# Designing a nanobody against a putative exonuclease from Treponema primitia

The nanobody covers a surface of this putative exonuclease built from helices, loops and a short piece of strand, where acidic side chains lie alongside polar and hydrophobic ones. All structures and binding outcomes here are computed, not measured.

Target sequence: MYTRRFWVDTETTGLDSRKHFAFQISYLIEENNRLLLERTLEMRPDNYKQFEFDSEAEDVHGYSKEKILSLPSESEQFGVLLEDLQQYGENRLTITGYNVSFDIYFLRALFARETALQDTRNESSKQKAKKFYDYFDYMHCDVMQLVQAYRVAGKLDLPSIELEKVCRHFGISTEGAHNSMADIVNTKAVFDRLVDR

Starting nanobody: DVQLVESGGGLVQPGGSLRLSCAASGDISNIINMGWYRQAPGKQRELVATIANGDIAVYADSVKGRFTISRDNAKNTVYLQMNSLRPEDTAVYYCNALAMATKHDFAEYWGQGTLVTVSS

Predicted structure:
């Protein structure tokens, strides 16, 4: 009866999962606040020409197109993710994050590409990825939406729901920003303050 | 700039249904989330439902199973189907939209509200 959380954050080449690529995926898998796994994957797109690389995104994450294209292949890194999900995702993970629908759209796009590739490579059924919702619960937890609900209800006096400003409100340090794992740690700290522990 | 226009409010008997609409116009390309909040007289504004880009929805516990949020991306319109209405659902219903500036930084927009009254 335990709910396992999949805390996730991504760095992407832009804001639109239909034309951009997630090159960094960090996640924590927890059960009852116990850390089971911490991982950061960095990957290049297998077919980079179908993706856009926005300069505005580069200004945020600091990775040039050339650096992104030097990362390990998407297919290899997806294999690592899949092994983690096969080990920990048996009872479906609750995806949790800040504006987590953004990350979900990029993850779903990754699953769709890699599932199609495995079919064309004639791999055995034991090696095929299951569908996204075989590993993940349909009900997700978006910490951004919790912050907004509290703010609108008058329970938080915040000028905006920008993650950095929310962290500042709670006295949470945002040092070491600009990687997906640091953003997960910050999001988790905000969540703990909202749901109380 | 984004403009939000609500419609569909009105007077309804307990157990009845209403459908609210919120049409977004203007600079809507980066809207990532739209939804409904409500404020009853003498109470704080509270979340009712939100929907992200047409398929990820969040509901307040008080409305789960009775209200359904949906989004028509072609019309840039979000709908709230409200069934099994109760007197406690009486409130001004406000449309809200969030537009992404970055992944974690947002511009926020509100409509002027539409009144829903549930009474016999």
């Amino acid at each position: 009866m335990y709910t396992r959380r999949f805390w996730v954050d991504t760095e992407t080449t832009g804001l639109d999962s239909r034309k951009h690529f997630a090159f960094q995926i960090s996640y924590l898998i927890e059960e009852n606040n116990r850390l089971l796994l911490e991982r950061t994957l960095e990957m290049r797109p297998d077919n980079y020409k179908q993706f856009e690389f926005d300069s505005e995104a580069e200004d945020v994450h600091g990775y040039s197109k050339e650096k992104i294209l030097s990362l390990p292949s998407e297919s290899e890194q997806f294999g690592v993710l899949l092994e983690d999900l096969q080990q920990y995702g048996e009872n479906r993970l609750t995806i949790t994050g800040y504006n987590v629908s953004f990350d979900i759209y990029f993850l779903r796009a990754l699953f769709a590409r890699e599932t199609a590739l495995q079919d064309t490579r004639n791999e055995s059924s034991k090696q095929k990825a299951k569908k996204f919702y075989d590993y993940f619960d349909y009900m997700h937890c978006d910490v951004m939406q919790l912050v907004q609900a509290y703010r609108v209800a008058g329970k938080l006096d915040l000028p905006s729901i920008e993650l950095e400003k929310v962290c500042r409100h709670f006295g949470i340090s945002t040092e070491g920003a600009h990687n997906s794992m640091a953003d997960i740690v910050n999001t988790k700290a905000v969540f703990d303050r909202l749901v109380d522990r | 700039d984004v403009q939000l226009v609500e419609s569909g409010g009105g007077l309804v008997q307990p157990g009845g249904s209403l459908r609210l609409s919120c049409a977004a116009s203007g600079d809507i390309s980066n809207i990532i989330n739209m939804g409904w909040y409500r404020q009853a007289p003498g109470k704080q504004r509270e979340l009712v439902a939100t929907i992200a880009n047409g398929d990820i929805a969040v509901y307040a516990d008080s409305v789960k199973g009775r209200f359904t949020i949906s989004r028509d991306n072609a019309k840039n319109t979000v709908y709230l189907q409200m069934n099994s209405l109760r007197p406690e659902d009486t409130a001004v219903y406000y449309c809200n939209a969030l537009a992404m500036a970055t992944k974690h930084d947002f511009a926020e927009y509100w409509g002027q509200g539409t009144l829903v009254t549930v009474s016999s």

Numbering is sequential along each chain, with no antibody scheme. Target residues are labelled as such; all others belong to the binder, whose binding loops are CDR1, CDR2 and CDR3. Each variant is made from and compared with the parent sequence, the best design so far.

## Variant 1

Problem: D55 in CDR2 forms a salt bridge with target R108. E108 in CDR3 pairs with target R151 and hydrogen-bonds to target Q148. Would D55Y/E108D likely compromise the binder's hold?

Solution: Yes, predicted binding weakens, and no reliable pose emerges. Removing one charge and shortening the reach of another may disrupt both bridges.

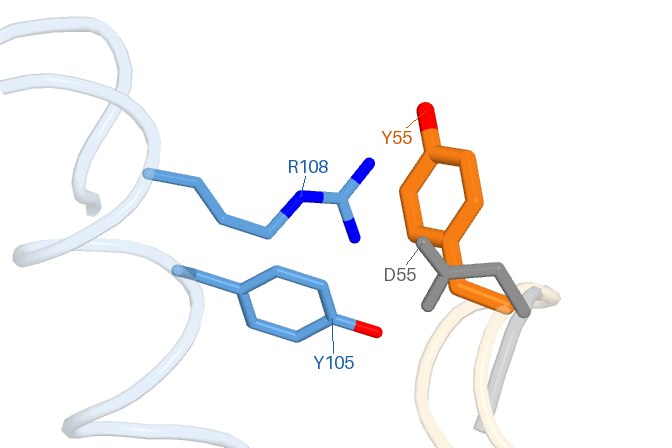
D55Y, laid onto the parent's pose near target Y105 and R108, with the old side chain gray, the new one orange and target residues blue. These views use one predicted model apiece and draw its polar contacts as dashes; a bond that most other predictions lack is treated as absent in the text.

## Variant 2

Problem: T50 in CDR2 grazes target Q145. K103 in CDR3 forms salt bridges with target D9 and D103, hydrogen-bonds with target T10 and N99, and rests against target F102. In what direction, if any, would T50Q/K103Y move binding?

Solution: Downward, in the prediction, leaving the binder's placement uncertain. Tyrosine cannot replace lysine's positive charge, a plausible cause, although T50Q may contribute.

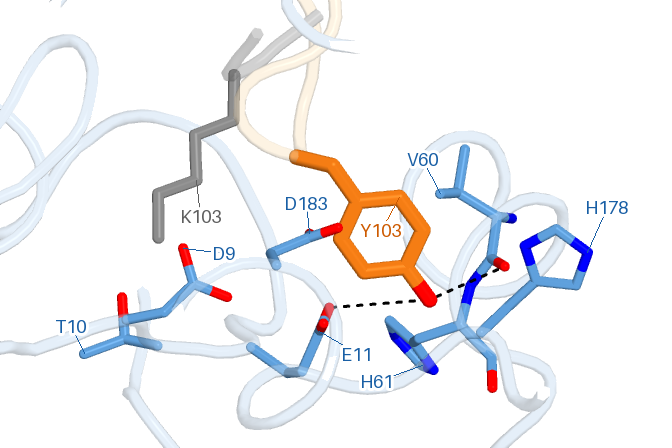
K103Y among target residues including D9, T10 and D183.

## Variant 3

Problem: G54 in CDR2 brushes target Y105, while F106 in CDR3 lies against target N99, M144 and I161. Does G54P/F106P reduce predicted affinity?

Solution: Yes, it does, and the modelled complex is unreliable. The prolines may distort both loops, besides removing an aromatic contact.

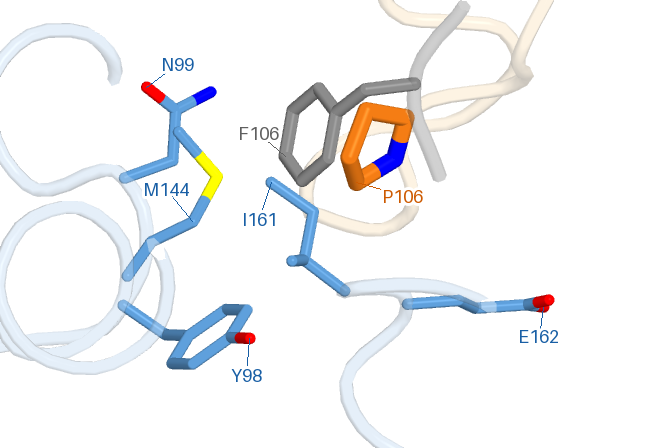
F106P beside target N99, M144 and I161.

## Variant 4

Problem: I32 in CDR1 makes only marginal contact with target N99 and M144. Choose one label for I32V: beneficial, detrimental or neutral.

Solution: Beneficial, as computed, so I32V joins the parent sequence. V32 settles against target M144, while T50, A52 and V58 gain contacts with target Q148, Q145 and A149, respectively. The smaller side chain may let CDR2 sit closer to this helix.

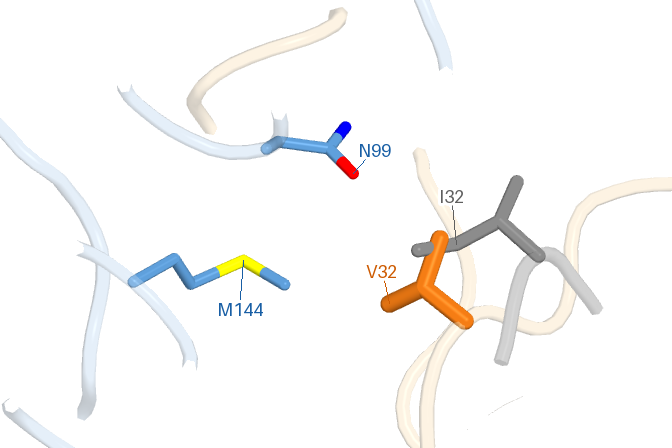
I32V near target N99 and M144.

## Variant 5

Problem: F106 now contacts target N99, M144, I161 and E162, with a hydrogen bond from its backbone to the last. E108 only skims target P159. True or false: F106L/E108G strengthens binding.

Solution: False; predicted binding is far weaker, with no dependable pose. Leucine may fill the ring's space poorly, and glycine may loosen CDR3.

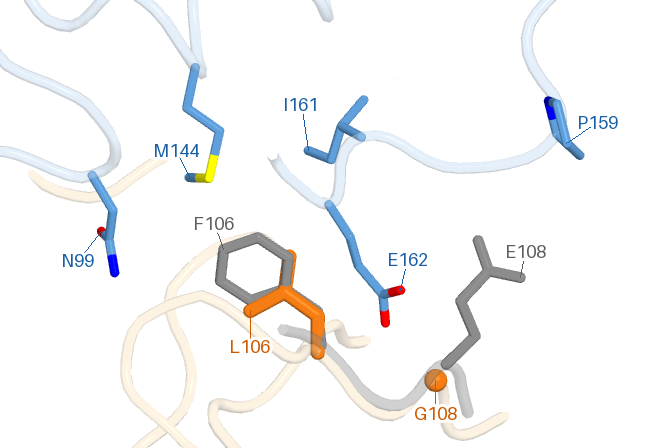
F106L/E108G with target M144, P159 and I161.

## Variant 6

Problem: K103 pairs with target D9 and D103, while E108 hardly reaches target P159. Is the K103N/E108W version a better binder than the parent sequence?

Solution: No, it is predicted to be much poorer and cannot be placed confidently. Short, neutral asparagine cannot form lysine's salt bridges, a likely cost, though the bulky tryptophan could also interfere.

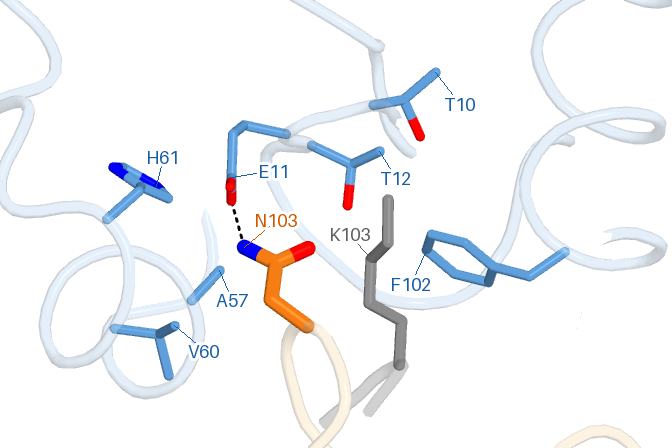
K103N among target residues including T10, V60 and F102.

## Variant 7

Problem: V58 in CDR2 touches target A149 and V152, and F106 sits against the patch around target M144 and I161. Would V58I/F106R likely compromise the binder's hold?

Solution: Yes, the predicted loss is large, and no trustworthy pose remains. Putting a charge against hydrophobic side chains seems more disruptive than enlarging valine, but neither mutation is tested alone.

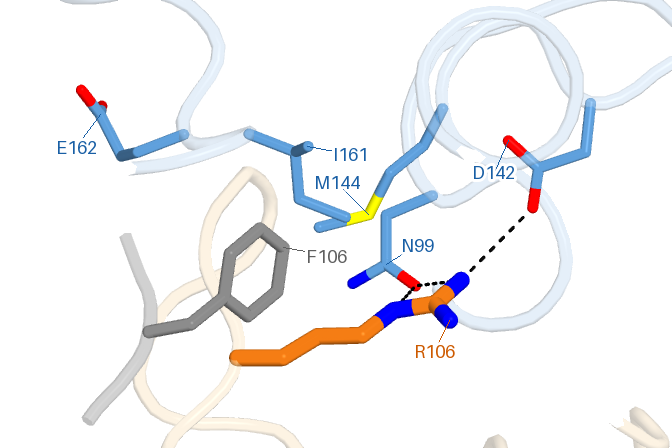
F106R near target D142, M144, I161 and E162.

## Variant 8

Problem: D105 in CDR3 lies against target E162, bringing two negative charges together. In what direction, if any, would D105Y move binding?

Solution: Predicted binding stays about level, and the parent sequence is kept. The tyrosine contacts target E162 and hydrogen-bonds to target H178. However, neighbouring H104 loses its hydrogen bonds with target D9 and L163 and its packing against target Y98. Gains and losses may cancel.

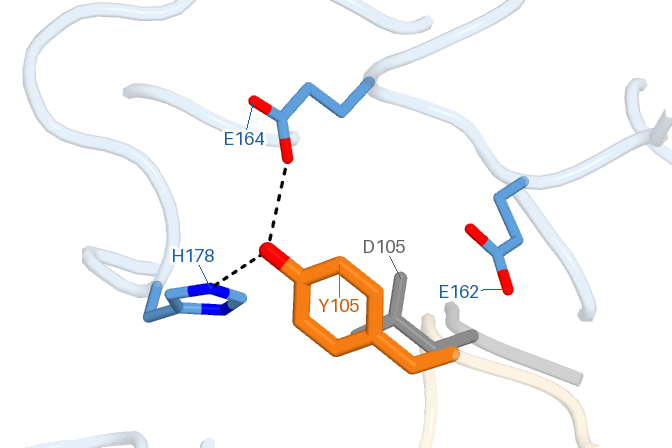
D105Y beside target E162, E164 and H178.

## Variant 9

Problem: F106 nestles among target N99, M144, I161 and E162. Does F106Y, which adds a hydroxyl, reduce affinity?

Solution: Yes, predicted affinity falls sharply, without a credible pose. This lone mutation shows that the position itself is sensitive. The site probably lacks either room or a hydrogen-bond partner for the hydroxyl.

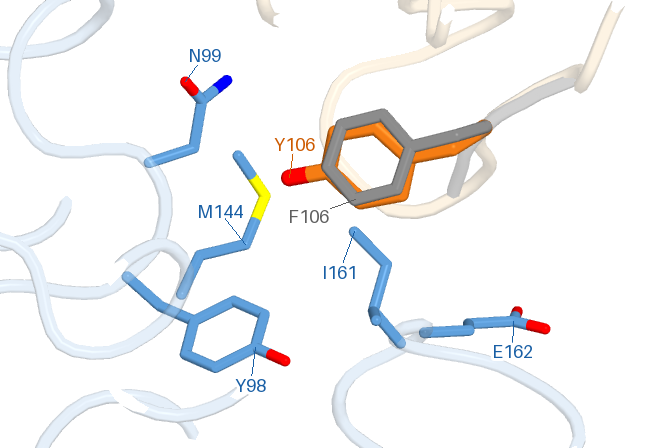
F106Y with target Y98, N99, M144 and I161.

## Variant 10

Problem: In CDR3, A101 lightly touches target L15, and D105 adjoins target E162. Is A101P/D105S beneficial, detrimental or neutral?

Solution: Strongly detrimental in the prediction, with the bound arrangement unresolved. Since D105Y shows that the charge can be spared, suspicion falls on proline restricting the loop, though serine is not cleared.

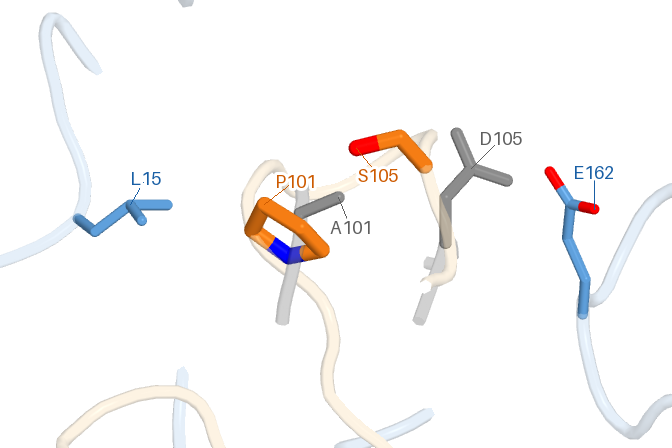
A101P/D105S near target L15 and E162.

## Variant 11

Problem: V58 rests on target A149 and V152, and D105 sits beside the like-charged target E162. True or false: V58F/D105E strengthens binding.

Solution: True; predicted binding improves greatly, and both mutations are carried forward. F58 spans target Q145, Q148, A149 and V152, while E105 lies near another acid, target E164. V32 loses its packing against target M144, and N33 and A52 lose contacts with target Q145. Broader coverage of the helix by the ring plausibly outweighs these losses, but D105E may share the credit.

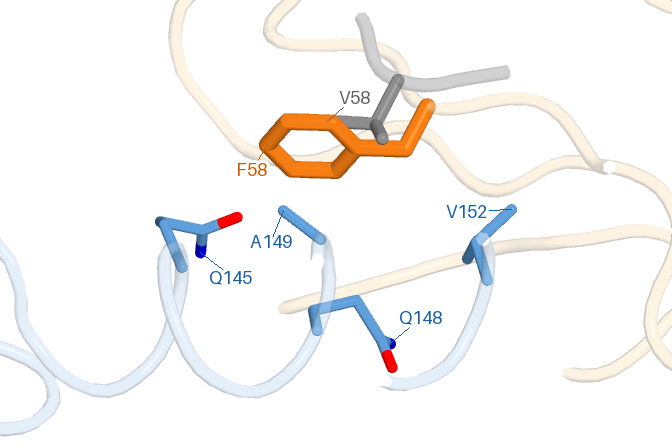
V58F against target Q145, Q148, A149 and V152.

## Variant 12

Problem: N53 in CDR2 has no consistent target contact, and A101 grazes target L15. Is the N53D/A101V version a better binder than the parent sequence?

Solution: Yes, it is predicted to bind better and becomes the parent sequence. D53 hydrogen-bonds to target Y105, V101 still only grazes target L15, and F58 loses contact with target Q148. Carboxylates accept hydrogen bonds well, which may explain the gain, although valine could also help shape CDR3.

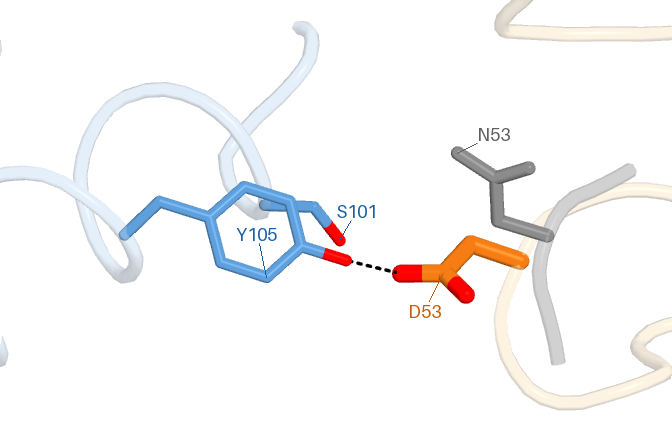
N53D beside target S101 and Y105.

## Variant 13

Problem: In CDR3, M100 leans on target F102, and V101 brushes target L15. Would M100R/V101T likely compromise the binder's hold?

Solution: Yes, the computed hold is far weaker. R100 contacts target L15 and F102, and T102 reaches target V60. However, K103 loses its backbone hydrogen bond to target N99, and H104 its bonds to target Y98 and L163. The more polar pair may shift the loop out of alignment.

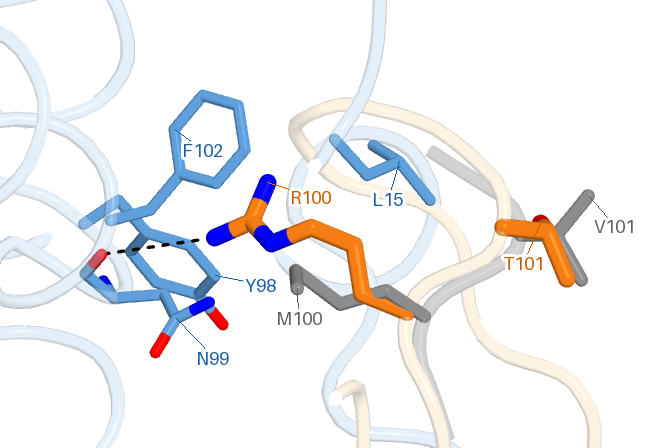
M100R/V101T with target L15, Y98, N99 and F102.

## Variant 14

Problem: N33 in CDR1 hydrogen-bonds to target Q148, and A52 in CDR2 again touches target Q145. Which way, if at all, would N33R/A52G move binding?

Solution: Steeply downward, by prediction, with no convincing pose. Arginine may be too long to fit beside the helix, while glycine removes a packing methyl group and adds flexibility.

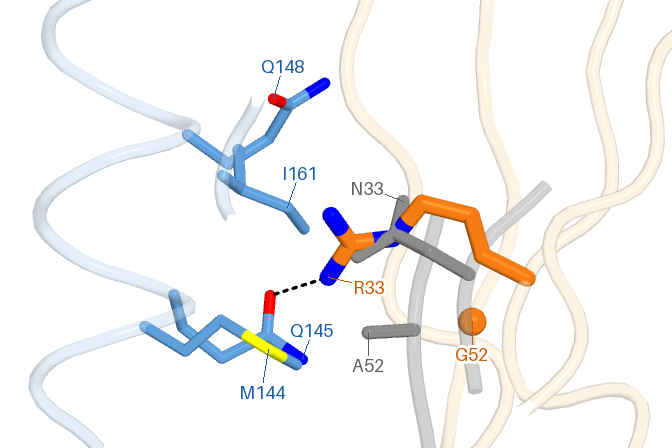
N33R/A52G near target M144, Q145 and Q148.

## Variant 15

Problem: E105 contacts target E162 and lies near target E164, while F106 engages target M144, I161 and E162. Does E105H/F106K reduce affinity?

Solution: Yes, modelled affinity drops greatly. H105 scarcely meets target E162. K106 retains contact with target M144 and its backbone bond to target E162, but leaves target I161. Despite new loop contacts with target V60, K103 and H104 lose hydrogen bonds to target N99 and Y98. Lysine probably cannot seat the loop as phenylalanine does, though histidine may contribute.

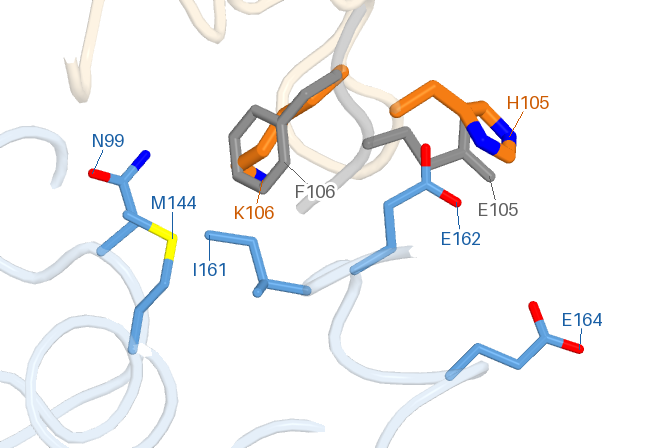
E105H/F106K beside target M144, I161, E162 and E164.

## Variant 16

Problem: V101 makes only glancing contact with target L15. Choose one label for V101D: beneficial, detrimental or neutral.

Solution: Detrimental, by a large predicted margin. Aspartate makes the same faint contact, so the contacts do not explain the result. An added negative charge may be unfavorable on a loop entering acidic surroundings.

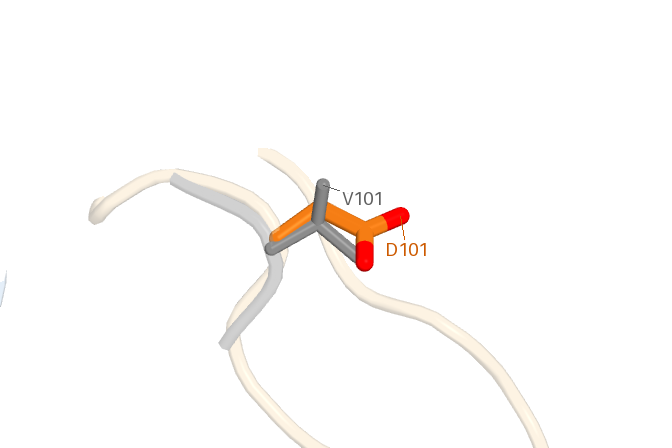
V101D, with no target residue close enough to draw.

## Variant 17

Problem: F58 covers target Q145, A149 and V152, and E105 lies against target E162. True or false: F58L/E105P strengthens binding.

Solution: False; binding is expected to be far weaker. L58 trades target Q145 for Q148, and P105 hardly touches target E162. T102 gains contact with target V60 and H104 bonds to target D183, but the loop's hydrogen bonds to target N99 and Y98 disappear. Both the lost ring and a proline-constrained CDR3 could be responsible.

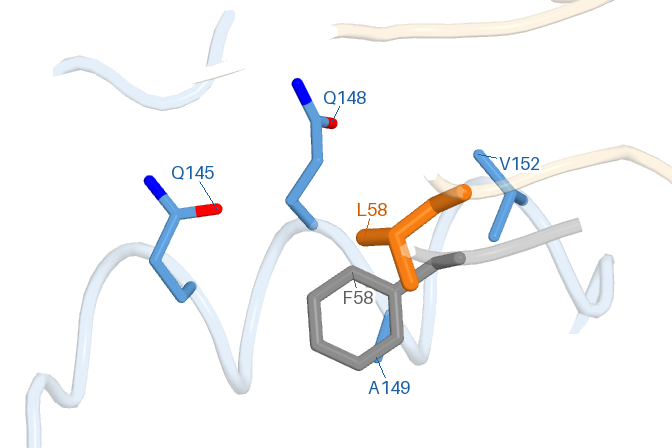
F58L against target Q145, Q148, A149 and V152.

## What this target wants from a binder

The best design is variant 12, which carries I32V/N53D/V58F/A101V/D105E and is predicted to bind far better than the starting nanobody, with a confidently modelled interface.

Final sequence: DVQLVESGGGLVQPGGSLRLSCAASGDISNIVNMGWYRQAPGKQRELVATIADGDIAFYADSVKGRFTISRDNAKNTVYLQMNSLRPEDTAVYYCNALAMVTKHEFAEYWGQGTLVTVSS

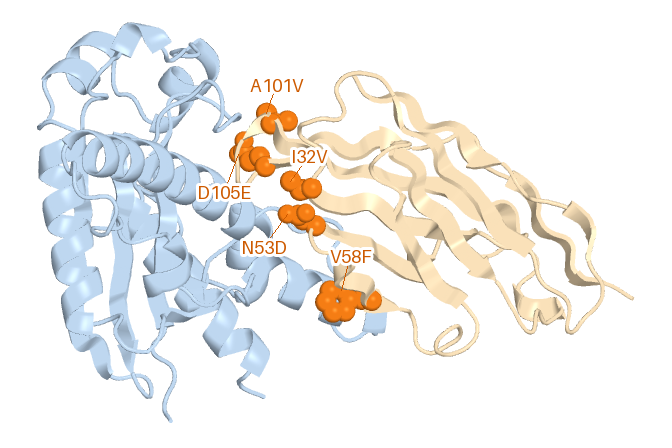
The final complex, with the target pale blue, the binder pale orange and side chains that differ from the start as orange spheres.

The predictions favor a CDR3 that offers lysine at 103 to target D9 and D103, and phenylalanine at 106 to target M144 and I161, where even tyrosine fares poorly. Between them, H104 hydrogen-bonds to the backbone of target Y98 and L163.

Along the helix from target Q145 to V152, they favor aromatic F58 with compact N33 and A52, and valine over isoleucine at nearby 32. They also favor a design with an acceptor at 53 for target Y105 and nonpolar residues at 100 and 101. Position 105 can accommodate an acid or tyrosine. Only positions 32, 101, 105 and 106 are tested singly, so the other preferences are less certain.

The predictions argue against aspartate at 101, replacing K103 or F106, and introducing proline into these loops. New contacts appear to be a poor trade for CDR3's existing hydrogen bonds.